The target is a PAS/PAC sensor hybrid histidine kinase from Burkholderiaceae.

Target sequence: MIRALLVDDDVGPLEAIREVFEIHGFQVIVSNNGKSGLNEALQSLPDLVLTDWEMPQLDGVSLCRALRGNPRFGGVPLILISGKSPPPDGHLWDVFFKKPVDIRALEEVIRRLKRRRTD

Starting nanobody, numbered sequentially along the chain: QVKLEESGGGLVQAGGSLRLSCAASGSTGSLVVMGWFRQAPGKEREFVADIFGNFFLTYYADSVKGRFTIYRDNYKNTVYLQMNSLKPEDTAVYYCNALVTQGPKTYWGQGTQVTVSS

Folding the sequences together gives this model.
């Protein structure tokens, strides 16, 4: 079973993103802040994490830093989304989308990531 | 718009090495994946290798694993394919490919010929 964890304190925009992942065969888990997102990642061990940057409790960059520092997530793609331009230290995530997220581009990223998993 | 320019192809004897380069120019701020496909005469284009923007996630076709290495220059929008232990069946036109998150989804280079003689 392939799992995606989506972390965003604004649930409205996540609906379209959730549908994209579900259509591509992901079981989707949603958290509404970075702290609960980190706890959920540690409990469910998702195969992919998509997080908003600007969140209360723990922001998305700090969430990515925590996951990158954990060997259990070394092969887990991290996608960061934001209304702002990406921060200068881009080593903490694998993909960045500026909001509004282009759904067609997201689908192509997902297809490229799934190619890795079917091997 | 993104423009991809390949270089480094050529003629080499079996067992030899080549390094391909692909330089991206233009509106490169939304590049997320760069990689290589190849097409031999009479065959369909096939995936070779790719790397996600932070060169953390690399992936290789089975036919090239252990012989080819993809990597990215830290200071340029340039990706490289180091090809070692080349075989005649590696003969193909090699195409650079890029995925962006804004605007058009994918871009292709014009290709660079690699010919491996026995």
């Amino acid at each position: 079973m392939i799992r995606a964890l989506l972390v965003d304190d604004d649930v409205g925009p996540l609906e379209a993103i959730r549908e994209v992942f579900e259509i591509h065969g992901f079981q989707v888990i949603v958290s509404n802040n970075g702290k609960s997102g980190l706890n959920e990642a540690l409990q469910s061990l998702p195969d992919l994490v998509l997080t908003d940057w600007e969140m209360p409790q723990l922001d998305g960059v700090s969430l990515c830093r925590a996951l990158r520092g954990n060997p259990r997530f070394g092969g887990v793609p991290l996608i960061l989304i934001s209304g702002k331009s990406p921060p200068p230290d881009g080593h903490l995530w694998d993909v960045f989308f500026k909001k509004p997220v282009d759904i067609r581009a997201l689908e192509e990223v997902i297809r490229r990531l799934k190619r890795r998993r079917t091997d | 718009q993104v423009k991809l320019e390949e270089s480094g192809g050529g003629l080499v004897q079996a067992g030899g090495s080549l390094r391909l380069s692909c330089a991206a120019s233009g509106s490169t701020g939304s590049l997320v994946v760069m990689g290589w496909f190849r097409q031999a005469p009479g065959k369909e284009r096939e995936f070779v290798a790719d790397i996600f923007g932070n060169f953390f996630l690399t992936y290789y076709a089975d036919s090239v694993k252990g012989r080819f290495t993809i990597y990215r220059d830290n200071y340029k929008n340039t990706v490289y394919l180091q090809m070692n232990s080349l075989k005649p069946e590696d003969t193909a036109v090699y195409y650079c490919n890029a995925l962006v998150t804004q605007g058009p989804k994918t871009y292709w280079g014009q290709g660079t010929q690699v010919t491996v003689s026995s």

Every structure and binding outcome described here comes from computation, not experiment.

The first design makes three swaps in the binder: Tyr59→Phe in CDR2, and Leu99→Thr and Thr106→Ser in CDR3. Tyr59 rests on target Arg115 and Arg116, Leu99 lies against target Glu108, Val109 and Arg112, and Thr106 grazes Arg112. The combination is predicted to be harmful, so the starting sequence remains the incumbent, the best design so far. The model cannot place the variant reliably. Shortening Leu99 may cost nonpolar contact with the target helix.

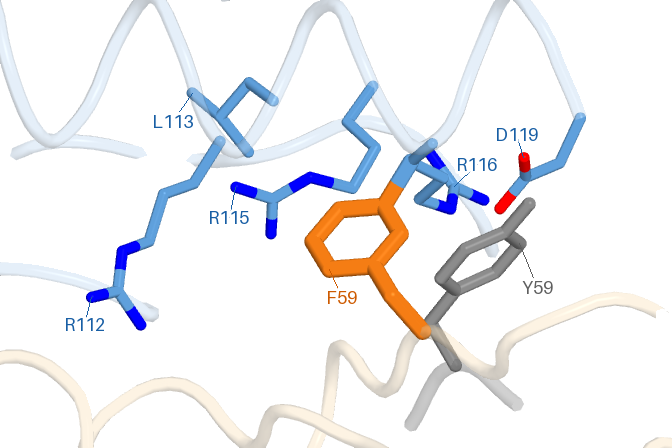
Tyr59→Phe near target Arg115 and Arg116, with the old side chain gray, the new one orange and target residues blue. These views use one predicted model apiece and draw its polar contacts as dashes; only those that persist from model to model count as bonds in the text.

Next come Phe56→Pro in CDR2 and Gly103→Lys in CDR3, at positions that only brush target Gly74 and Asp102, respectively. This design is less likely to bind, by the model, and has no dependable pose. Such light contacts explain little, though adding proline or removing glycine can restrict a loop's shape.

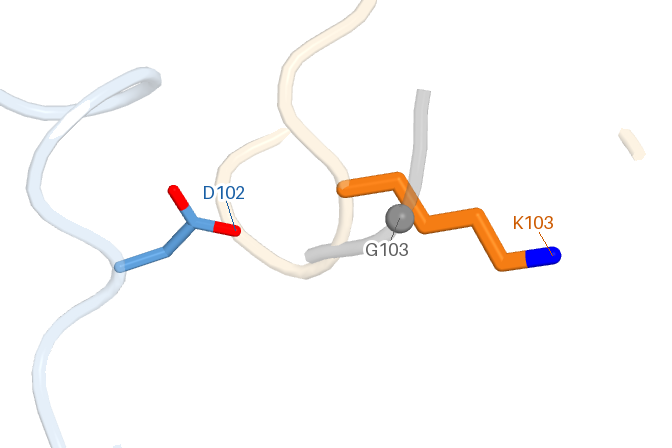
Gly103→Lys beside target Asp102.

Val33→His, Asn54→His and Thr101→Lys alter all three CDRs. Val33 skims target Arg112, Asn54 hydrogen-bonds to the backbone of target Trp93, and Thr101 sits against target Phe97. The swaps are predicted to destabilize the complex. No clear binding geometry emerges, perhaps because the larger side chains are hard to accommodate.

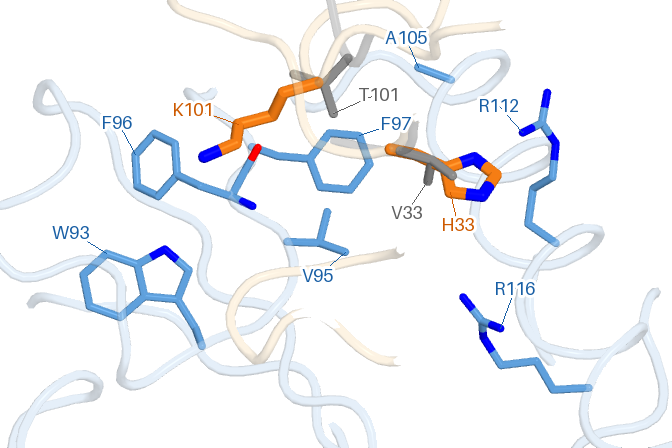
Thr101→Lys and Val33→His laid onto the incumbent's pose, near target Phe97 and Arg112.

The fourth design changes a run of CDR2 with Phe55→Ile, Phe56→Ser and Leu57→Ser. Phe55 has no lasting contact, and Phe56 just reaches target Gly74. Leu57 leans on target Pro77 and Asp94 while its backbone hydrogen-bonds to target Arg116. The result is predicted to bind more tightly and becomes the incumbent. Ile55 now fits against target Gly75, Pro77 and Asp94, with a backbone hydrogen bond to Asp94. Ser57 keeps the backbone bond to Arg116 and adds one from its side chain, while Ser56 stays free of the target. The loop plausibly benefits from placing a nonpolar group by the proline and a hydroxyl by the arginine, though no swap can be credited alone.

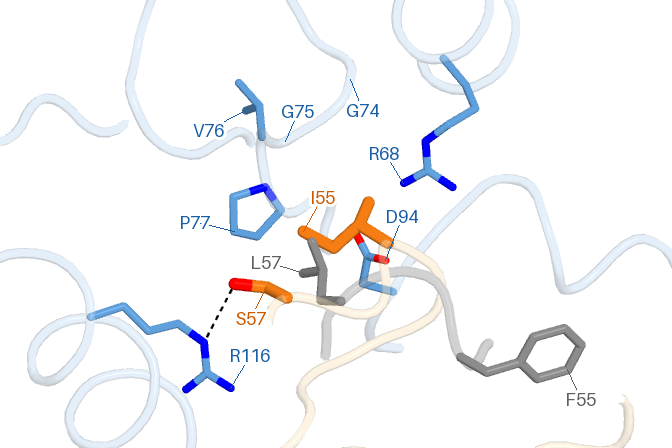
Leu57→Ser and Phe55→Ile with target Gly75, Pro77, Asp94 and Arg116.

On this background come Phe52→Tyr, Ile55→Val and Asn97→Asp. Phe52, in CDR2, nestles among target Pro77, Val95, Val109, Leu113 and Arg116. Ile55 holds its new contacts, and Asn97, in CDR3, hydrogen-bonds to target Arg112. Predicted binding is much weaker, and the pose is unresolved. One possible cause is the tyrosine hydroxyl, which is costly to bury in largely nonpolar surroundings.

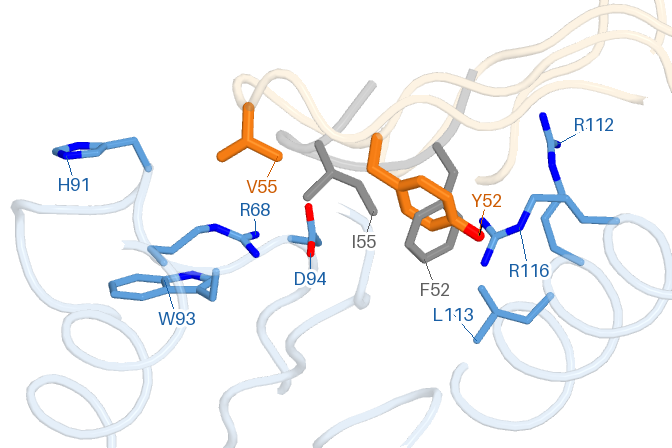
Phe52→Tyr and Ile55→Val with target Asp94, Leu113 and Arg116.

The sixth design pairs Val32→Phe in CDR1 with Phe52→Ile. Val32 touches target Val95, part of the patch that Phe52 covers. The pair is predicted to be harmful. Phe32 spreads over target Asp94, Val95, Val109 and Leu113, Ile52 reaches only Arg116, and binder Asn54 and Ile55 lose their backbone bonds to Asp94. Moving the aromatic ring to position 32 may cover the patch at the expense of CDR2's fit.

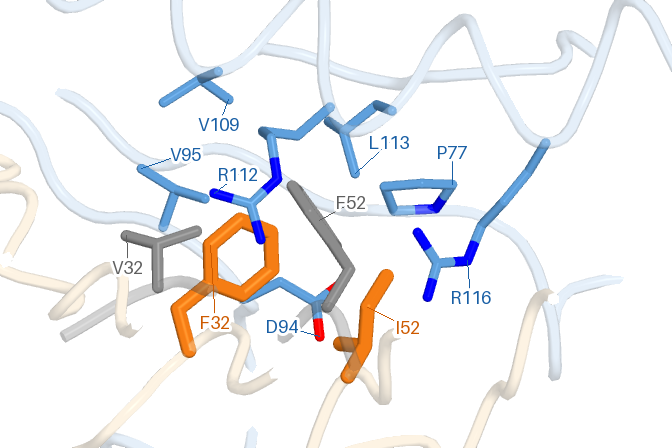
Phe52→Ile and Val32→Phe around target Val95, Val109, Leu113 and Arg116.

Ile55→Val, Leu99→Asn and Thr101→Val follow. Ile55 lies by target Pro77, Leu99 rests on the target helix around Val109, and Thr101 now hydrogen-bonds to the backbone of target Phe96 besides touching Phe97. By the model, this design is far less likely to bind, and it finds no convincing pose. Valine cannot replace threonine's side-chain hydrogen bond, and the other swaps reduce nonpolar surface, so the losses may add up.

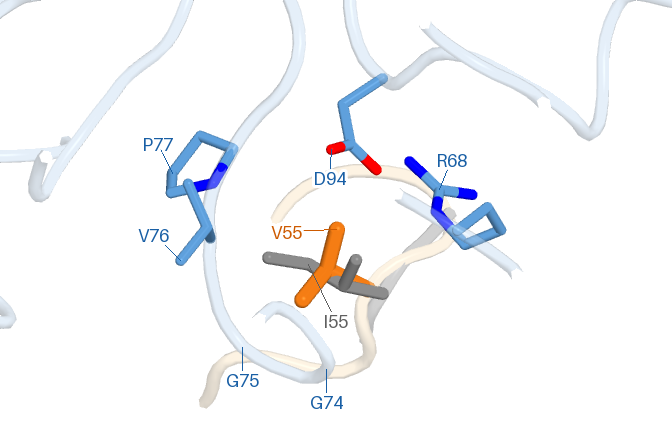
Ile55→Val beside target Gly75, Pro77 and Asp94.

The eighth design carries Thr58→Gln and Thr106→Gln. Thr58, in CDR2, has no persistent partner, and Thr106 lightly meets target Arg112. The swaps are predicted to destabilize the complex. Gln58 remains unengaged and Gln106 gains a hydrogen bond to Arg112, so the contacts do not explain the decline.

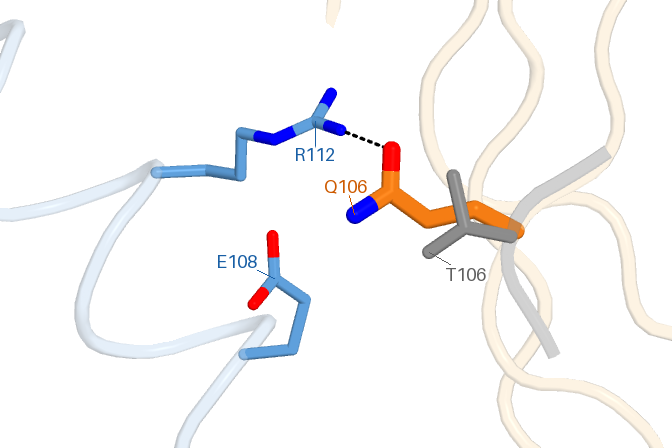
Thr106→Gln near target Glu108 and Arg112.

Phe52→Tyr, Tyr59→Phe and Thr101→Val each add or remove a hydroxyl. Phe52 occupies the nonpolar patch, and Thr101 bonds to target Phe96. Tyr59 lies along target Arg115, Arg116 and Asp119 and hydrogen-bonds to the Arg115 backbone. The set is predicted to be very harmful, leaving no trustworthy pose. It may suffer both from removing hydroxyls that have partners and from adding one where partners are scarce.

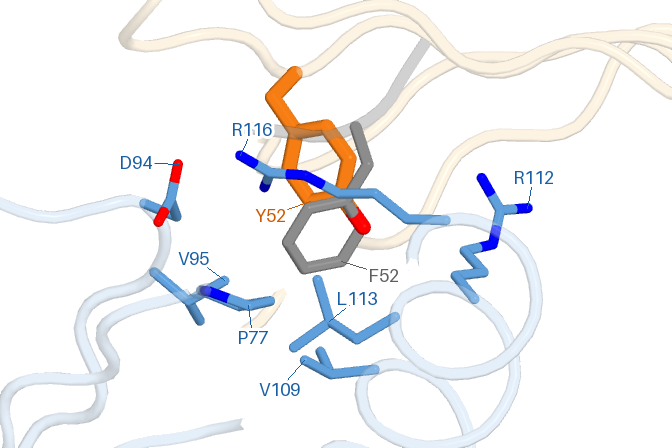
Phe52→Tyr among target Pro77, Val95, Val109 and Leu113.

The tenth design combines Gly53→His, Ile55→Val and Ser57→Thr in CDR2. Gly53 grazes target Asp94, Ile55 contacts target Gly75, Pro77 and Asp94, and Ser57 bonds to target Arg116. The variant is predicted to bind more weakly. His53 finds no stable partner, Val55 meets target His91 instead, and Thr57 keeps only the side-chain bond to Arg116. Binder Phe52 also loses Pro77 and Val109, suggesting that the whole loop sits less well.

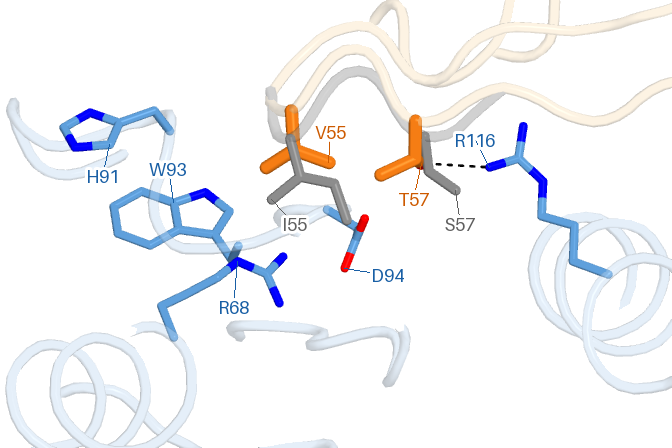
Ile55→Val and Ser57→Thr near target His91, Asp94 and Arg116, with the old binder laid onto the new pose.

Asn54→Arg and Ser57→Lys bring positive charge into CDR2. Asn54 hydrogen-bonds to the backbones of target Gly90 and Trp93 and, through its own backbone, to Asp94, while Ser57 holds target Arg116. The pair is predicted to destabilize the complex greatly, and the binder's placement is uncertain. Repulsion between Lys57 and Arg116 is one reasonable explanation.

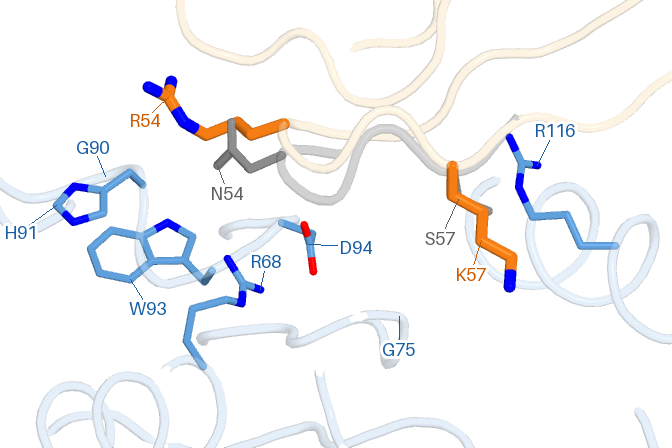
Asn54→Arg and Ser57→Lys laid onto the incumbent's pose, near target Trp93, Asp94 and Arg116.

The twelfth design makes Asn54→Asp, Tyr59→Trp and Pro104→Tyr. Asn54 and Tyr59 both hydrogen-bond to target backbone, and Pro104, in CDR3, skims target Asp102 and Ala105. Binding becomes much less likely, by the model, with no reliable pose to inspect. Aspartate lacks asparagine's side-chain hydrogen-bond donor, and the larger rings may crowd their neighbors.

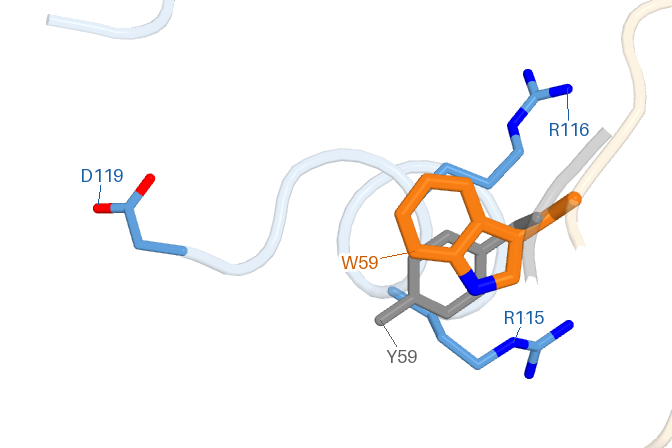
Tyr59→Trp beside target Arg115, Arg116 and Asp119.

Next are Val33→Asn and Gly103→Val. Val33 now rests on target Arg112, whereas Gly103 has no regular contact. Weaker binding is predicted. Asn33 adds a hydrogen bond to Arg112 and Val103 stays unengaged, but binder Phe52 loses target Pro77, Asn54 its backbone bond to Asp94, and Ile55 its contact with Gly75. The local gain seems not to repay the loosening of CDR2.

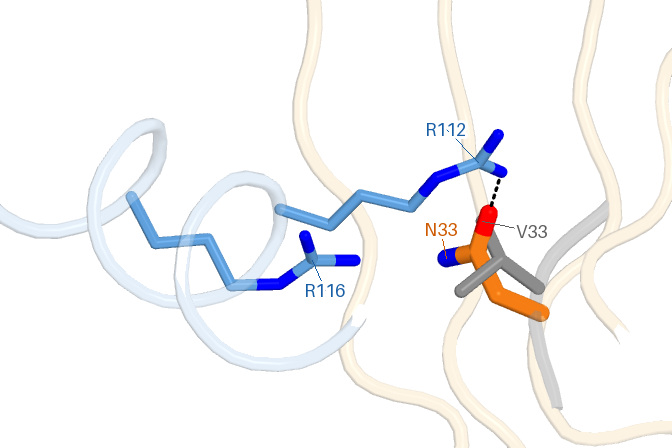
Val33→Asn with target Arg112 and Arg116.

The fourteenth design introduces Asn54→Leu, Ser57→Tyr and Gly103→Asn. Asn54 bonds to target Gly90, Trp93 and Asp94, Ser57 bonds to target Arg116, and Gly103 is free. The swaps are predicted to be strongly harmful, and the model settles on no pose. Leucine's side chain cannot hydrogen-bond, and tyrosine may be too bulky for serine's place.

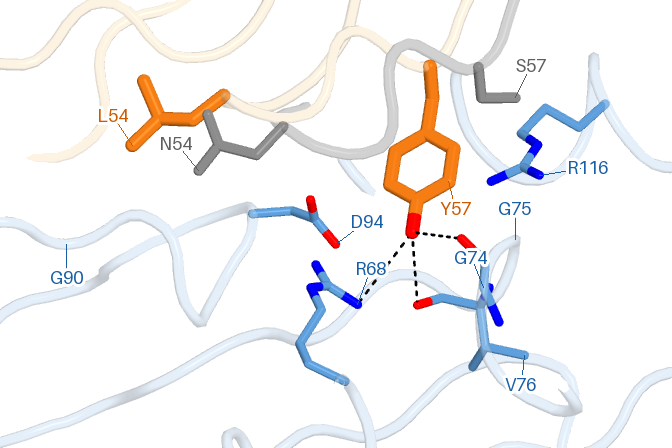
Asn54→Leu and Ser57→Tyr near target Gly90, Asp94 and Arg116.

Val33→Leu, Gly53→Ile and Thr101→Asn come next. Val33 contacts target Arg112, Gly53 brushes target Asp94, and Thr101 engages target Phe96 and Phe97. This design is predicted to bind far more weakly. The pose shifts, with Leu33 still on Arg112 and Asn101 touching Asp94 and bonding to the backbones of target Gly90 and Phe96. Despite other new polar contacts, binder Phe52 leaves target Val95, Val109 and Leu113. Ile53 gains no steady contact and may distort a turn that suits glycine.

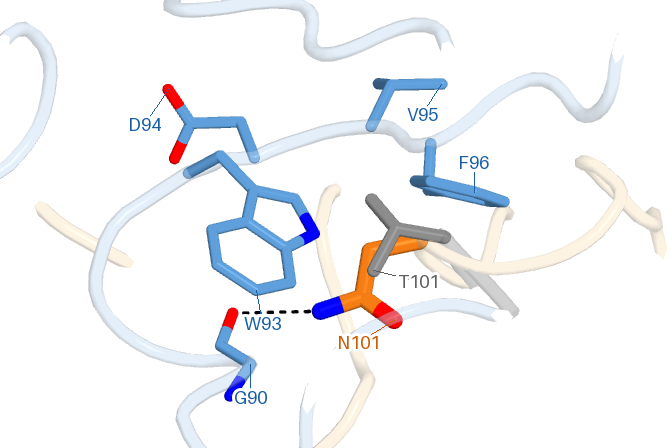
Thr101→Asn near target Gly90, Asp94 and Phe96, with the old binder laid onto the new pose.

The sixteenth design joins Asn54→Arg with Thr101→Asn. The old side chains both hydrogen-bond to target backbone, Asn54 at Gly90 and Trp93, and Thr101 at Phe96. Together the swaps are predicted to stabilize the complex, and both pass into the new incumbent. In a shifted pose, Arg54 forms a salt bridge with target Asp94 and bonds to the backbones of target Gly74 and Val76, although it lies against the like-charged target Arg68. Asn101 pairs backbone to backbone with Phe96. Binder Asp50 gains a salt bridge to target Arg112, while binder Phe52 gives up Val95 and Val109. The new polar network probably outweighs these costs. Each swap appeared earlier in a much poorer design, which shows how little a combined result says about one member.

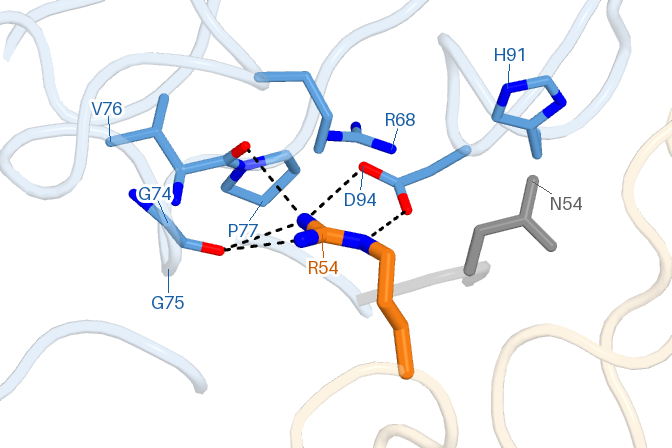
Asn54→Arg among target Arg68, Gly74, Val76 and Asp94.

This incumbent receives Val32→Phe, Phe52→Ile and Gln102→Asp. Val32 now touches target Asp94, Phe52 meets Asp94 and Arg116, and Gln102, in CDR3, rests on target Pro86. The model predicts a large destabilization of the complex. Phe32 covers target Asp94, Val95 and Leu113, Ile52 keeps only Arg116, and binder Asp102 grazes target Pro86 and Phe96. Binder Leu99 loses target Arg112. As before, a ring at position 32 may unsettle its neighbors.

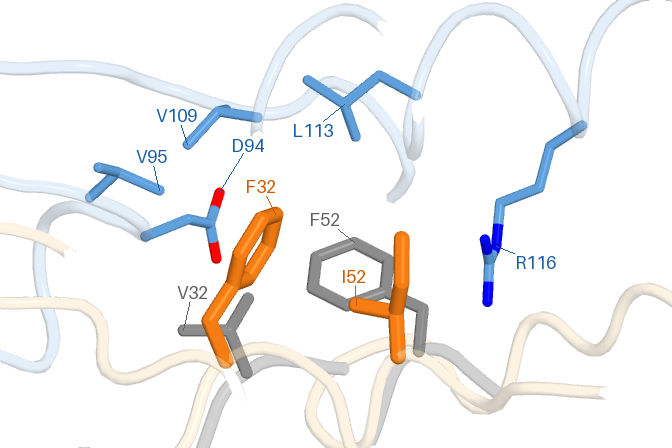
Val32→Phe and Phe52→Ile with target Asp94, Val95, Leu113 and Arg116.

The eighteenth design groups Phe52→Ile, Gln102→Asp and Pro104→Thr. Phe52 and Gln102 start from the same contacts, and Pro104 lies against target Val95, Phe97, Ala105 and Val109. The set is predicted to be helpful and gives a new incumbent. Ile52 reaches target Leu113 as well as Arg116, binder Asp102 skims Phe96, and Thr104 retains only Phe97. Binder framework residue Phe37 gains contact with target Arg112. Isoleucine may fit against Leu113 when position 32 stays small, but this design also differs from the previous one at position 104, so the cause is not isolated.

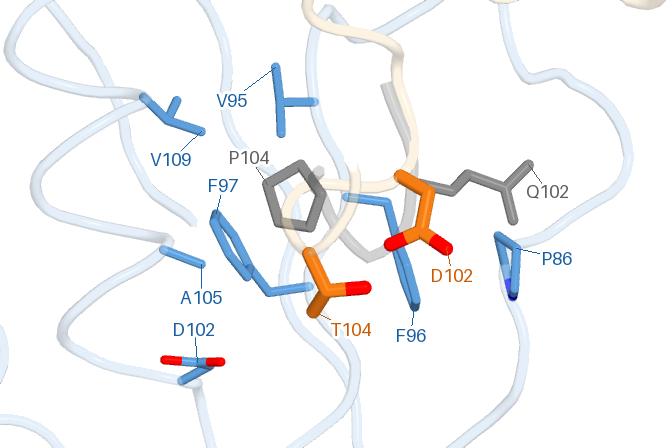
Pro104→Thr and Gln102→Asp near target Pro86, Phe96 and Phe97.

Gly53→Ile and Ser57→Lys return to CDR2. Gly53 has no lasting contact, and the Ser57 backbone hydrogen-bonds to target Arg116. This variant is less likely to bind, by the model. Neither new residue engages the target steadily, and the bond to Arg116 is gone, consistent with charge repulsion, a strained turn or both.

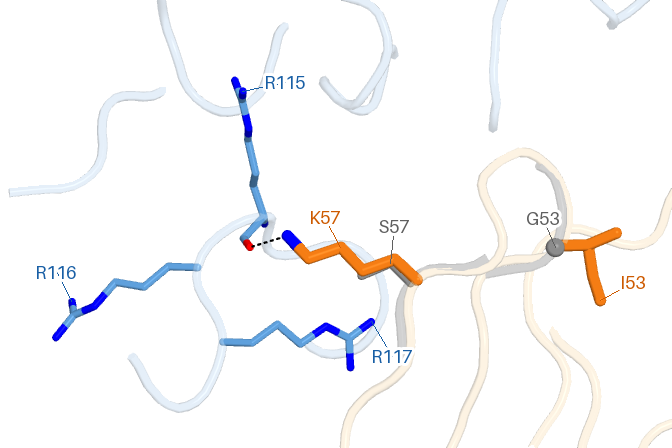
Ser57→Lys and Gly53→Ile with target Arg115, Arg116 and Arg117.

The eighteenth design is the best overall, with a confidently modelled interface, and is predicted to bind much more tightly than the start. It carries Phe52→Ile, Asn54→Arg, Phe55→Ile, Phe56→Ser, Leu57→Ser, Thr101→Asn, Gln102→Asp and Pro104→Thr.

Final sequence: QVKLEESGGGLVQAGGSLRLSCAASGSTGSLVVMGWFRQAPGKEREFVADIIGRISSTYYADSVKGRFTIYRDNYKNTVYLQMNSLKPEDTAVYYCNALVNDGTKTYWGQGTQVTVSS

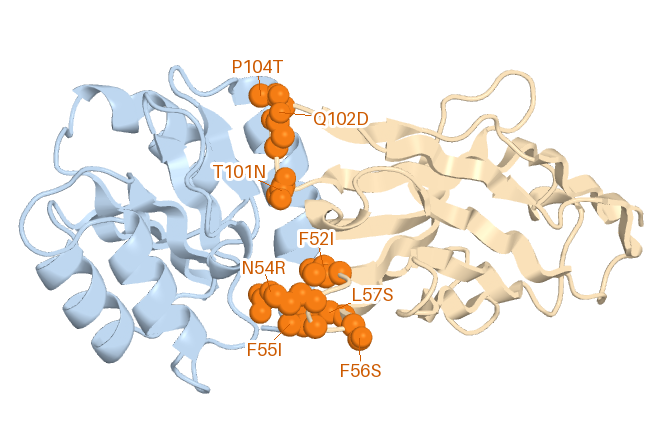
The final complex, with the target pale blue, the binder pale orange and side chains that differ from the start as orange spheres.

The predictions favor a binder that surrounds target Arg112, Arg115 and Arg116. An acid at binder position 50 forms salt bridges with them, aromatic residues at 37, 47 and 59 lie alongside, and small polar residues at 57 and 97 supply hydrogen bonds. Aliphatic side chains suit the neighboring surface: binder Val32 on target Val95, Ile52 on Leu113, Ile55 on Gly75 and Leu99 on Val109. Binder Arg54, favored together with Asn101, pairs with target Asp94, while the backbones of binder Asn101 and Gly103 bond to target Phe96 and binder Thr104 rests on target Phe97.

The predictions disfavor designs with phenylalanine at binder position 32, tyrosine at 52, valine at 55, lysine or tyrosine at 57, or a polar residue at 99, and those that replace Val33, Gly53, Tyr59 or Gly103. All of these swaps come in combinations, so they are cautions rather than separate rules. Across the series, an added hydrogen bond appears to matter less than how well the loops sit together on the target.